Client: The target is an RNA 2',3'-cyclic phosphodiesterase from Vibrio, possibly a single domain, and the binder is a nanobody.

Target sequence: MRLFFALTFDASAKAKIRQAQEILAQKRSSGRKTRASNFHITLAFIGEATHEEMNKLVRILQQVITRCEYVVVDHYGSFRQSSGQLAWLGISENPELGRLQNELRHKLTKNGFITESHKYLPHITIARHVDRHVRLDQLPIISLHLPINSIALMESKFVGGKLVYHVIDELLC

Starting nanobody: QVQLQESGGGLVQPGGSLRLSCAASGSLSDYIMYGWYRQPPGKQREWVATIRRDGSIRYADSVKGRFAISRDNAKNTVYLQMNDLKPEDTAVYYCNADNEYDNSWGQGTQVTVSS

Modelled complex:
């Protein structure tokens, strides 16, 4: 099973994210849009896991104390890759989100899971394979208040050739 | 999406060794992790080993102490050193590149362990 931890959004928040995505999508060579059902903020990427490991991860999720009630999206950004840009919505500095991510990483490491060691940069991916000449810094200024729906353990799988995220377990906010 | 090409499979006797290579069409740093998977005849594909971008490694219990995964960032290549091969190691071996939004597979390379 391919697993990760994420913050999830309800339909109202996803509609706001889709509006911000559409501004980028109107540009030529704006890549492949993330489906609205897949909008999330990753907390920790686990990757391939056994059913026993999934059971441990569910128990870890249930022990998470820190809550992040909302985030503010305040800019566009991208990660540059060999195949173009991965475009995302950037999150304004959020101490609760930082504490949540640190708590989760600590619990994962204590239980023998290896997590990414790079600085955490919270973001919402909105498109992949954006042409490298597209200027994300020239998009309109945005400010979106997004309530968090849940902290979730997610399964990533392909169904009919489409990337689908399935909630294994979640803590509603 | 990265393109992956496996090589180094073949026929080998029990107790022998092989080294598999997985050449990536882009920087290995574009992905959080690379892995090796195998599909034995008539069975489902199973996980073998993973190496993360930070160099941390995991192995399936069935291969611990016999197999070693490694990476060469300058060559954009991931390796699987397979030692003390057994008939049950017979499978098609697949390289995988993984991050939260892209998952790429190679075409596979056949490993046959036969007396």
């Amino acid at each position: 099973m391919r697993l990760f931890f994420a913050l999830t959004f309800d339909a109202s928040a996803k509609a706001k994210i889709r509006q911000a995505q559409e501004i980028l999508a109107q540009k030529r060579s704006s890549g492949r849009k993330t489906r609205a059902s897949n909008f999330h903020i990753t907390l920790a990427f686990i990757g391939e896991a056994t059913h026993e490991e999934m059971n441990k991860l569910v128990r870890i999720l249930q022990q998470v104390i820190t809550r992040c009630e909302y985030v503010v999206v305040d800019h566009y950004g991208s990660f540059r890759q060999s195949s173009g840009q991965l475009a995302w919505l950037g999150i304004s500095e959020n101490p609760e989100l930082g504490r949540l991510q640190n708590e989760l990483r600590h619990k994962l490491t204590k239980n023998g899971f290896i997590t990414e060691s790079h600085k955490y940069l919270p973001h919402i991916t909105i498109a992949r394979h954006v042409d490298r000449h597209v200027r994300l810094d020239q998009l309109p200024i945005i400010s979106l208040h997004l309530p968090i729906n849940s902290i979730a353990l997610m399964e990533s799988k392909f169904v009919g050739g489409k990337l689908v995220y399935h909630v294994i377990d979640e803590l509603l906010c | 999406q990265v393109q992956l090409q496996e090589s180094g499979g073949g026929l080998v006797q029990p107790g022998g060794s092989l080294r598999l290579s997985c050449a990536a069409s882009g920087s290995l740093s574009d992905y959080i992790m690379y892995g090796w998977y195998r599909q034995p005849p008539g069975k489902q594909r199973e996980w073998v080993a993973t190496i993360r971008r930070d160099g941390s490694i995991r192995y399936a219990d069935s291969v611990k102490g016999r197999f070693a995964i490694s990476r060469d960032n300058a060559k954009n290549t991931v390796y699987l050193q397979m030692n003390d091969l057994k008939p049950e190691d017979t499978a098609v071996y697949y390289c995988n590149a993984d991050n939260e939004y892209d998952n790429s597979w190679g075409q596979g390379t056949q490993v046959t362990v036969s007396s």

Where is the site?

Consultant: It spans target strands and loops, with hydrophobic F45, L86 and I114 among charged R2, E48, E53, E116 and R128. Numbering runs sequentially along each chain, without an antibody scheme. All structures and binding outcomes here are computed estimates, not measurements.

Client: Take R52Y+R53E in CDR2. Binder R52 hydrogen-bonds to the target's F45 backbone and touches I114 and T115, while R53 forms a salt bridge with E116.

Consultant: This variant is predicted to bind far worse than the start, with no reliable pose. An acid facing target E116 could repel it, though the edits aren't separated.

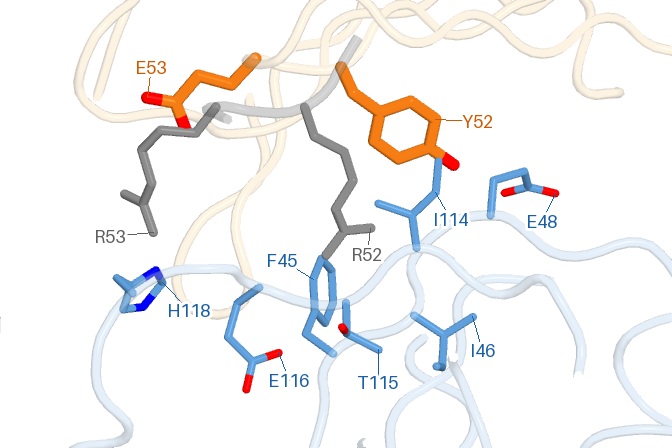
R52Y+R53E near target F45, I114 and E116, with old side chains gray, new ones orange and target residues blue. Each close-up shows one of several predicted models, with close polar atoms joined by dashes; the description keeps to bonds found in a majority of the models.

Client: What about D30S in CDR1? The aspartate touches target Q81 and hydrogen-bonds to S82.

Consultant: It scores level with the start, which remains the working design. Serine makes no lasting contact, so those bonds seem dispensable, or offset by gains elsewhere.

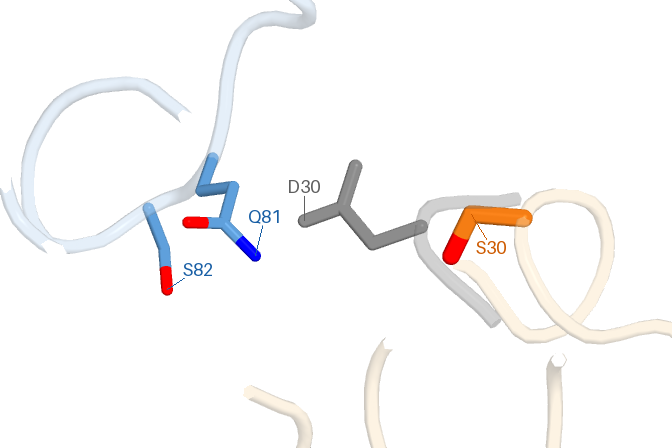
D30S beside target Q81 and S82.

Client: And R53K+Y101N? R53 pairs with target E116, and Y101 in CDR3 rests against L86 and R128.

Consultant: It comes out behind in the prediction, and its placement is uncertain. Lysine keeps the charge, so losing arginine's shape or the aromatic ring may be responsible.

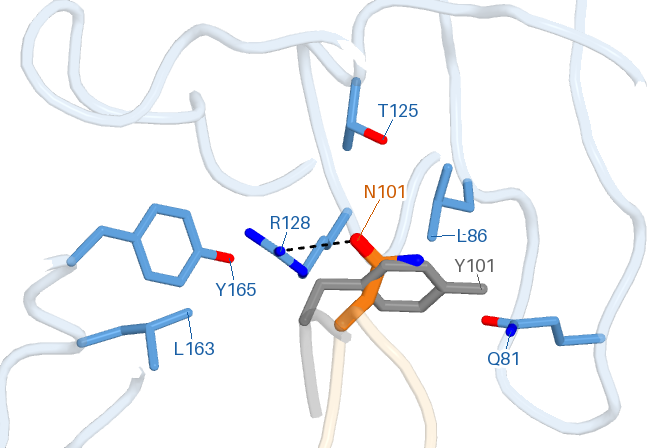
Y101N near target L86 and R128.

Client: In CDR1, I32 and M33 both lean on target F45. What does I32F+M33Q do?

Consultant: Predicted affinity increases, making this the working design. The pose shifts: F32 covers target F45, I114, T115 and E116, while Q33 touches G47 and hydrogen-bonds to the E48 backbone. A broader nonpolar contact and a new polar one could each contribute.

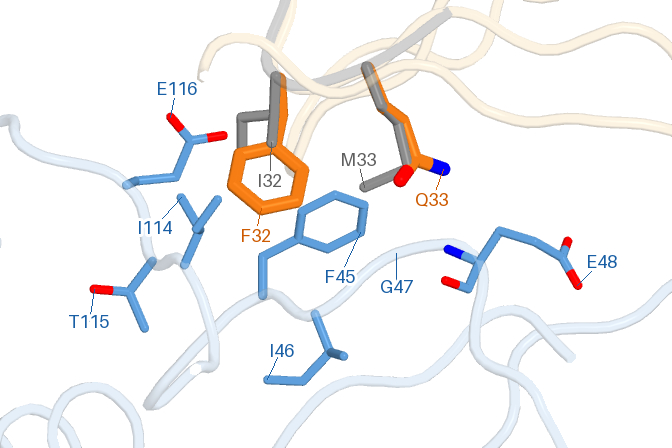
I32F+M33Q by target F45, E48 and I114, with the old binder laid onto the new pose.

Client: How about R52L+R58S? Both CDR2 arginines now hydrogen-bond to the target's E48 backbone, and R58 also pairs with E53.

Consultant: It scores far below the working design, without a dependable pose. Removing two positive charges from an acidic patch is a plausible cause.

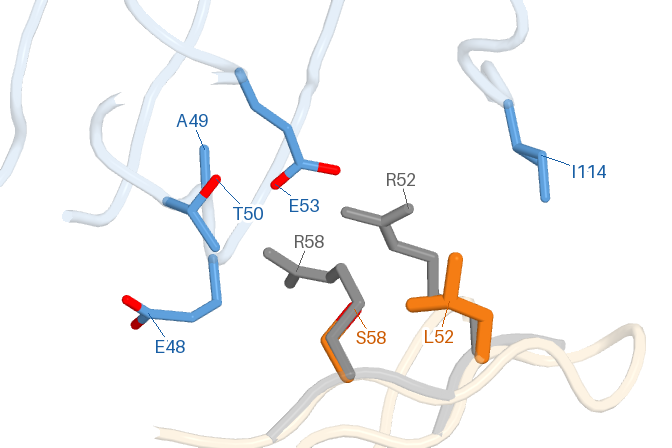
R52L+R58S near target E48 and E53, laid onto the earlier pose.

Client: Then E100D+N103E in CDR3? E100 lies against target T42 and F45, and N103 grazes R2.

Consultant: This pair is predicted to destabilize the complex. E103 gains a salt bridge with target R2 and hydrogen bonds to S156 and Y165, but D100 leaves T42 and sits near E116. Repulsion between those acids may outweigh the gains.

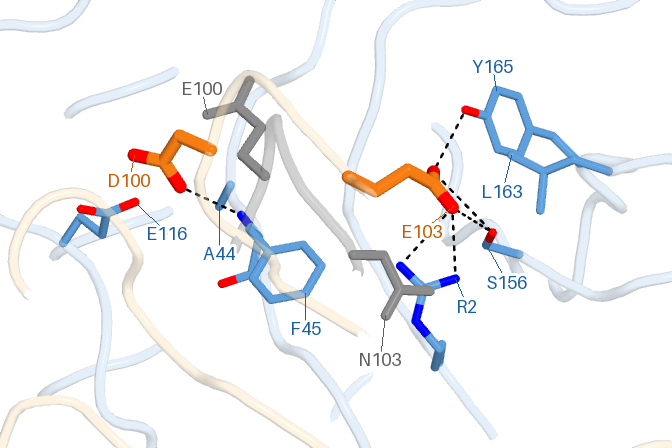
E100D+N103E among target R2, F45, E116 and Y165.

Client: What of N99R+E100K? The N99 backbone hydrogen-bonds to target R2, and E100 contacts T42 and F45.

Consultant: Predicted affinity decreases sharply, and no clear binding mode emerges. Two positive side chains near target R2 may be unwelcome.

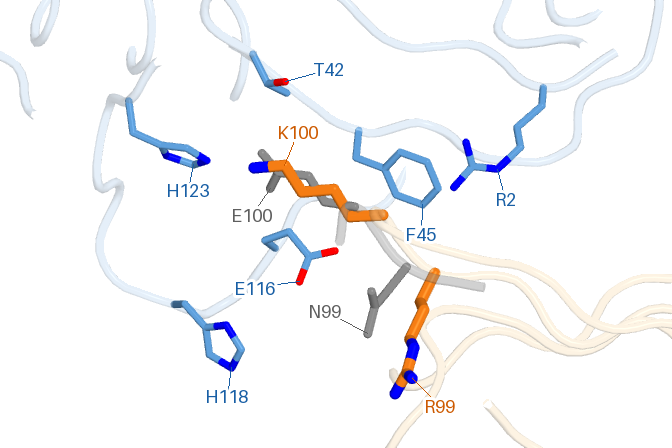
N99R+E100K near target R2, T42 and F45.

Client: And D98N+N103D? D98 in CDR3 touches target F45 and forms a salt bridge with R2, which N103 only brushes.

Consultant: It comes out far behind in the prediction. N98 loses the bridge and D103 makes one, but the pose shifts and binder F32 leaves target I114 and T115. The acid's location may matter as much as its presence.

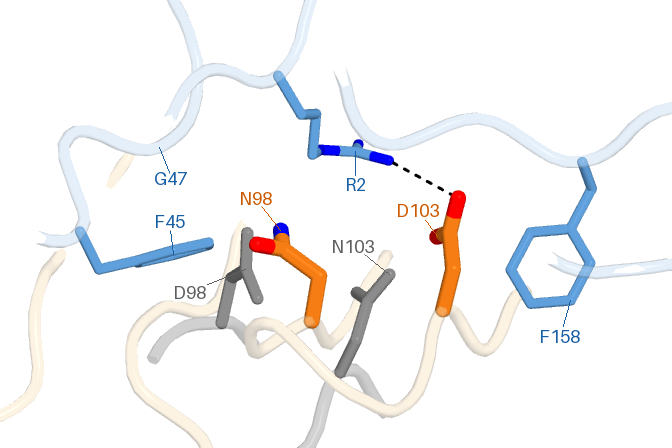
D98N+N103D around target R2, F45 and F158.

Client: Consider R58Y+E100R. R58 holds target E48 and E53, while E100 sits on T42 and F45.

Consultant: The prediction is for far worse binding, with no trustworthy pose. Either the lost salt bridge or the charge reversal could explain it.

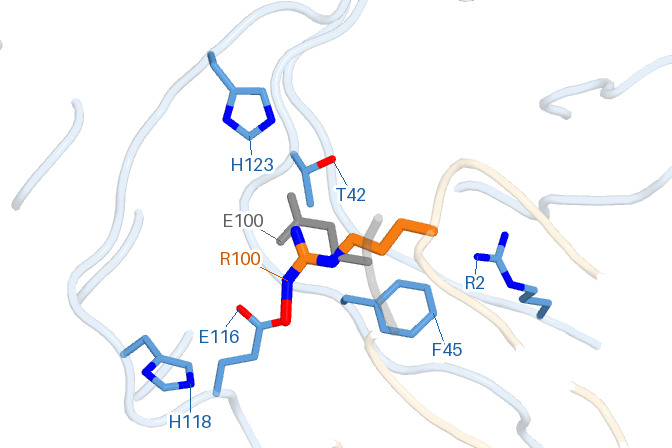
E100R near target R2, T42 and F45.

Client: What about D54E+Y101H? D54 in CDR2 touches target I114, and Y101 now contacts F79, L86 and H123.

Consultant: This variant comes out ahead in the prediction and becomes the working design. E54 still touches target I114, while H101 keeps F79 and L86 and hydrogen-bonds through its backbone to R128. The smaller ring may fit better, but the contacts don't show which edit helps.

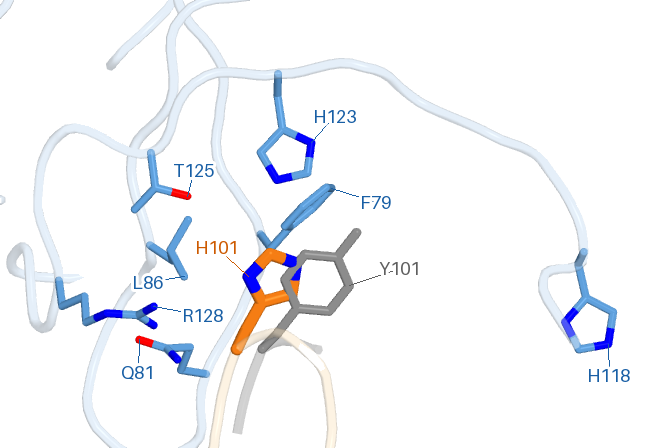
Y101H among target F79, L86, H123 and R128.

Client: And R52P+R58L? R52 now hydrogen-bonds to the target's I46 backbone and touches I114, while R58 engages E48 and E53.

Consultant: It scores far below the working design and has no credible pose. Leucine cannot make arginine's polar bonds, and proline may distort CDR2.

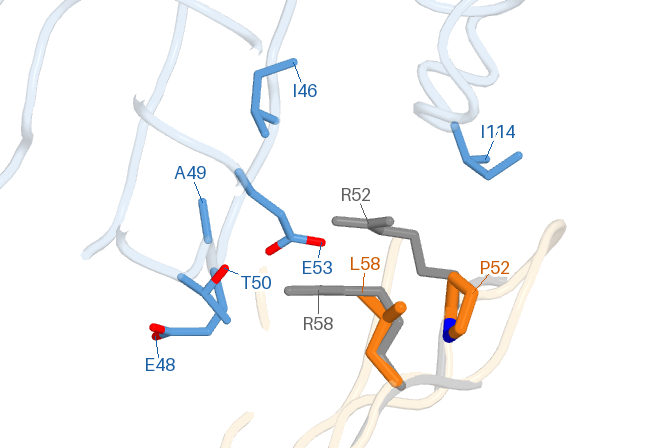
R52P+R58L near target I46, E48 and E53, laid onto the earlier pose.

Client: How does F32S+R58H fare? F32 covers target F45, I114 and T115, and R58 bonds to E48 and E53.

Consultant: There is a large decrease in predicted affinity. S32 retains only target F45, and H58 scarcely reaches E53. Both replacements look too short to preserve the contacts.

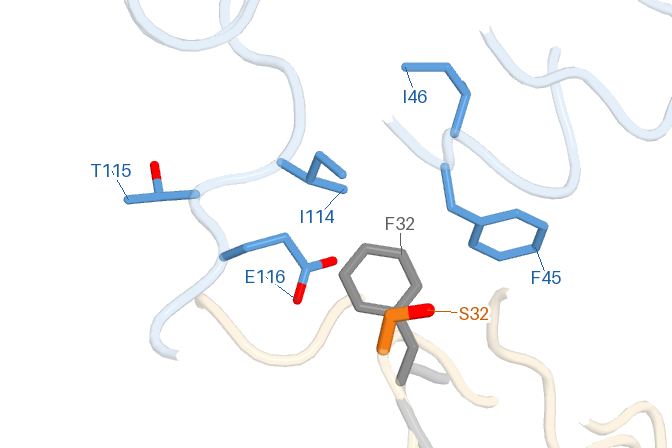
F32S beside target F45, I114 and T115.

Client: What about R52D+R58Q, where the arginines contact target I46 and I114, and E48 and E53, respectively?

Consultant: It is predicted to bind far worse, with no settled placement. Glutamine cannot form the salt bridge, and aspartate adds negative charge near an acidic surface, so both may hurt.

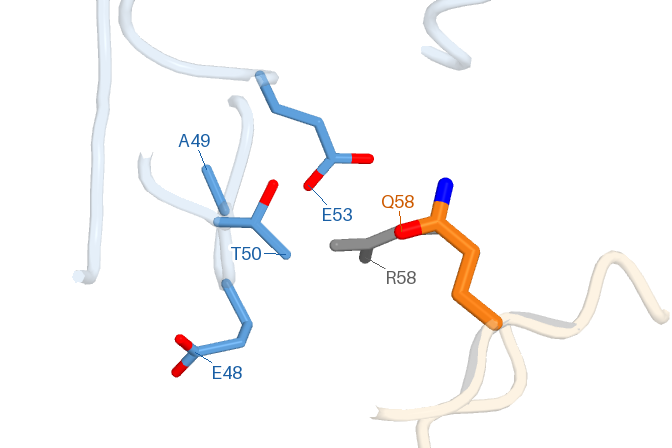
R58Q near target E48 and E53, laid onto the earlier pose.

Client: And F32G+Q33R? F32 spans target F45, I114 and T115, whereas Q33 now only skims I46, G47 and E48.

Consultant: The pair is predicted to destabilize the complex greatly. R33 hydrogen-bonds to the target's F45 and I46 backbones and pairs with E116, but G32 holds no stable contact. The new polar bonds apparently cannot replace the ring.

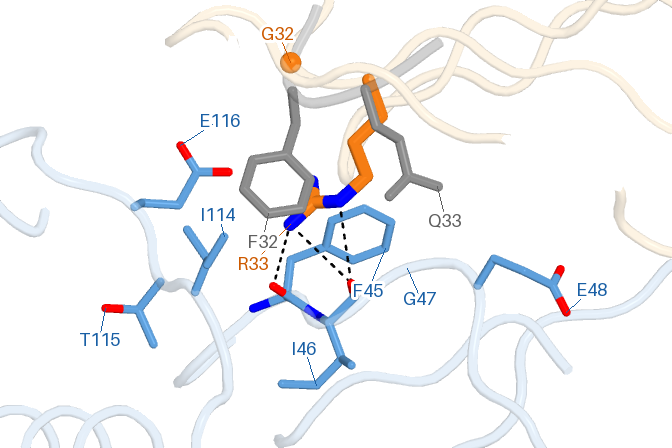
F32G+Q33R near target F45, I46, I114 and E116.

Client: What does N99F do? The asparagine's backbone hydrogen-bonds to target R2.

Consultant: It scores below the working design. The pose shifts, with F99 reaching target F79, Q81 and L86, while binder F32 loses T115 and framework W47 loses T50. The ring's gains seem to cost fit elsewhere.

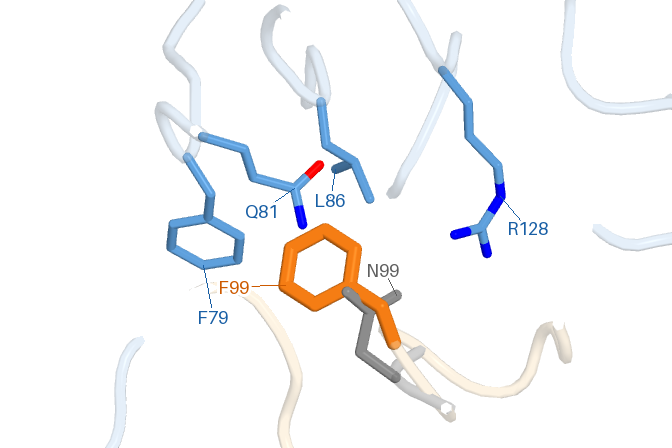
N99F near target F79, Q81 and L86, with the old binder laid onto the new pose.

Client: And R52Y alone? The arginine bonds to the target's I46 backbone and touches I114.

Consultant: It is predicted to bind better and becomes the working design. Y52 gives up the hydrogen bond but stays against target I114, which binder S56 now touches too. An aromatic ring probably suits that nonpolar side chain. This casts suspicion on R53E in the earlier pairing, although the background differed.

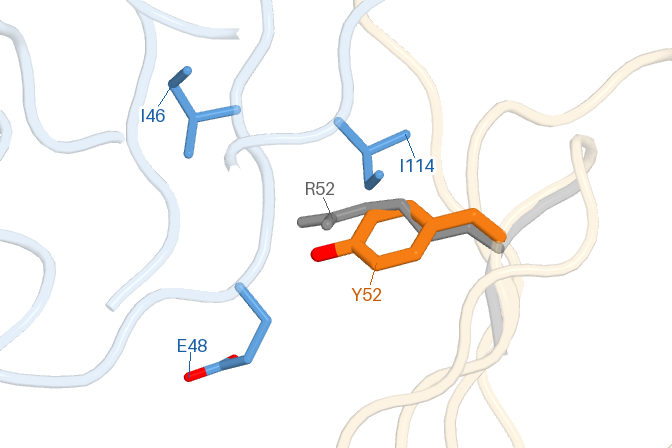
R52Y beside target I46, E48 and I114.

Client: What about E54Y+E100L? E54 touches target I114, and E100 hydrogen-bonds to T42 and lies against F45.

Consultant: It falls far behind in the prediction, lacking a convincing pose. Leucine cannot keep the hydrogen bond, though tyrosine's bulk could also contribute.

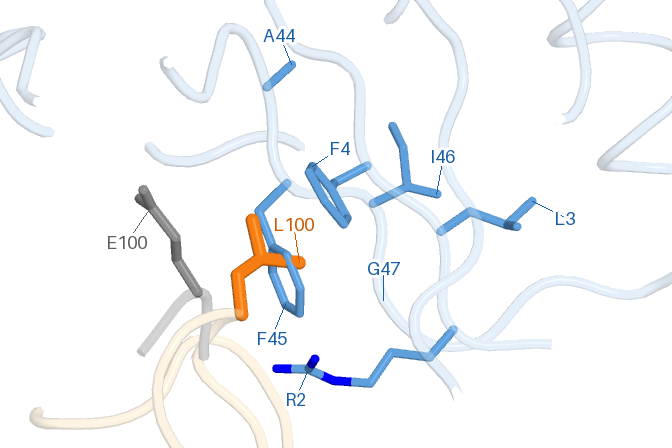
E100L near target R2 and F45, laid onto the earlier pose.

Client: Which design is best overall?

Consultant: The one carrying I32F+M33Q+R52Y+D54E+Y101H. It scores far above the start, with a confidently modelled interface.

Final sequence: QVQLQESGGGLVQPGGSLRLSCAASGSLSDYFQYGWYRQPPGKQREWVATIYREGSIRYADSVKGRFAISRDNAKNTVYLQMNDLKPEDTAVYYCNADNEHDNSWGQGTQVTVSS

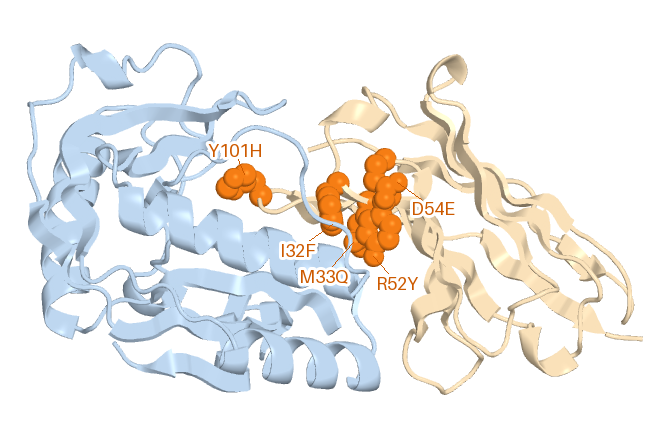
The final complex, target pale blue and binder pale orange, with side chains that differ from the start as orange spheres.

Client: So what does this target want from a binder?

Consultant: The predictions favor rings against its nonpolar patches: binder F32 across target F45 and I114, Y52 on I114, and H101 by F79, L86 and H123. Around these they favor matched polar partners, with binder R53 facing target E116, R58 facing E53 and the E48 backbone, D98 facing R2, and E100 hydrogen-bonding to T42. Binder D30 appears optional.

They disfavor shrinking binder F32, putting a phenyl ring at 99, and replacing R53, R58, D98 or E100. Most of that evidence comes from paired edits, so individual roles remain inferences. Extra contacts alone do not ensure better predicted binding, especially when they displace existing ones or bring like charges together.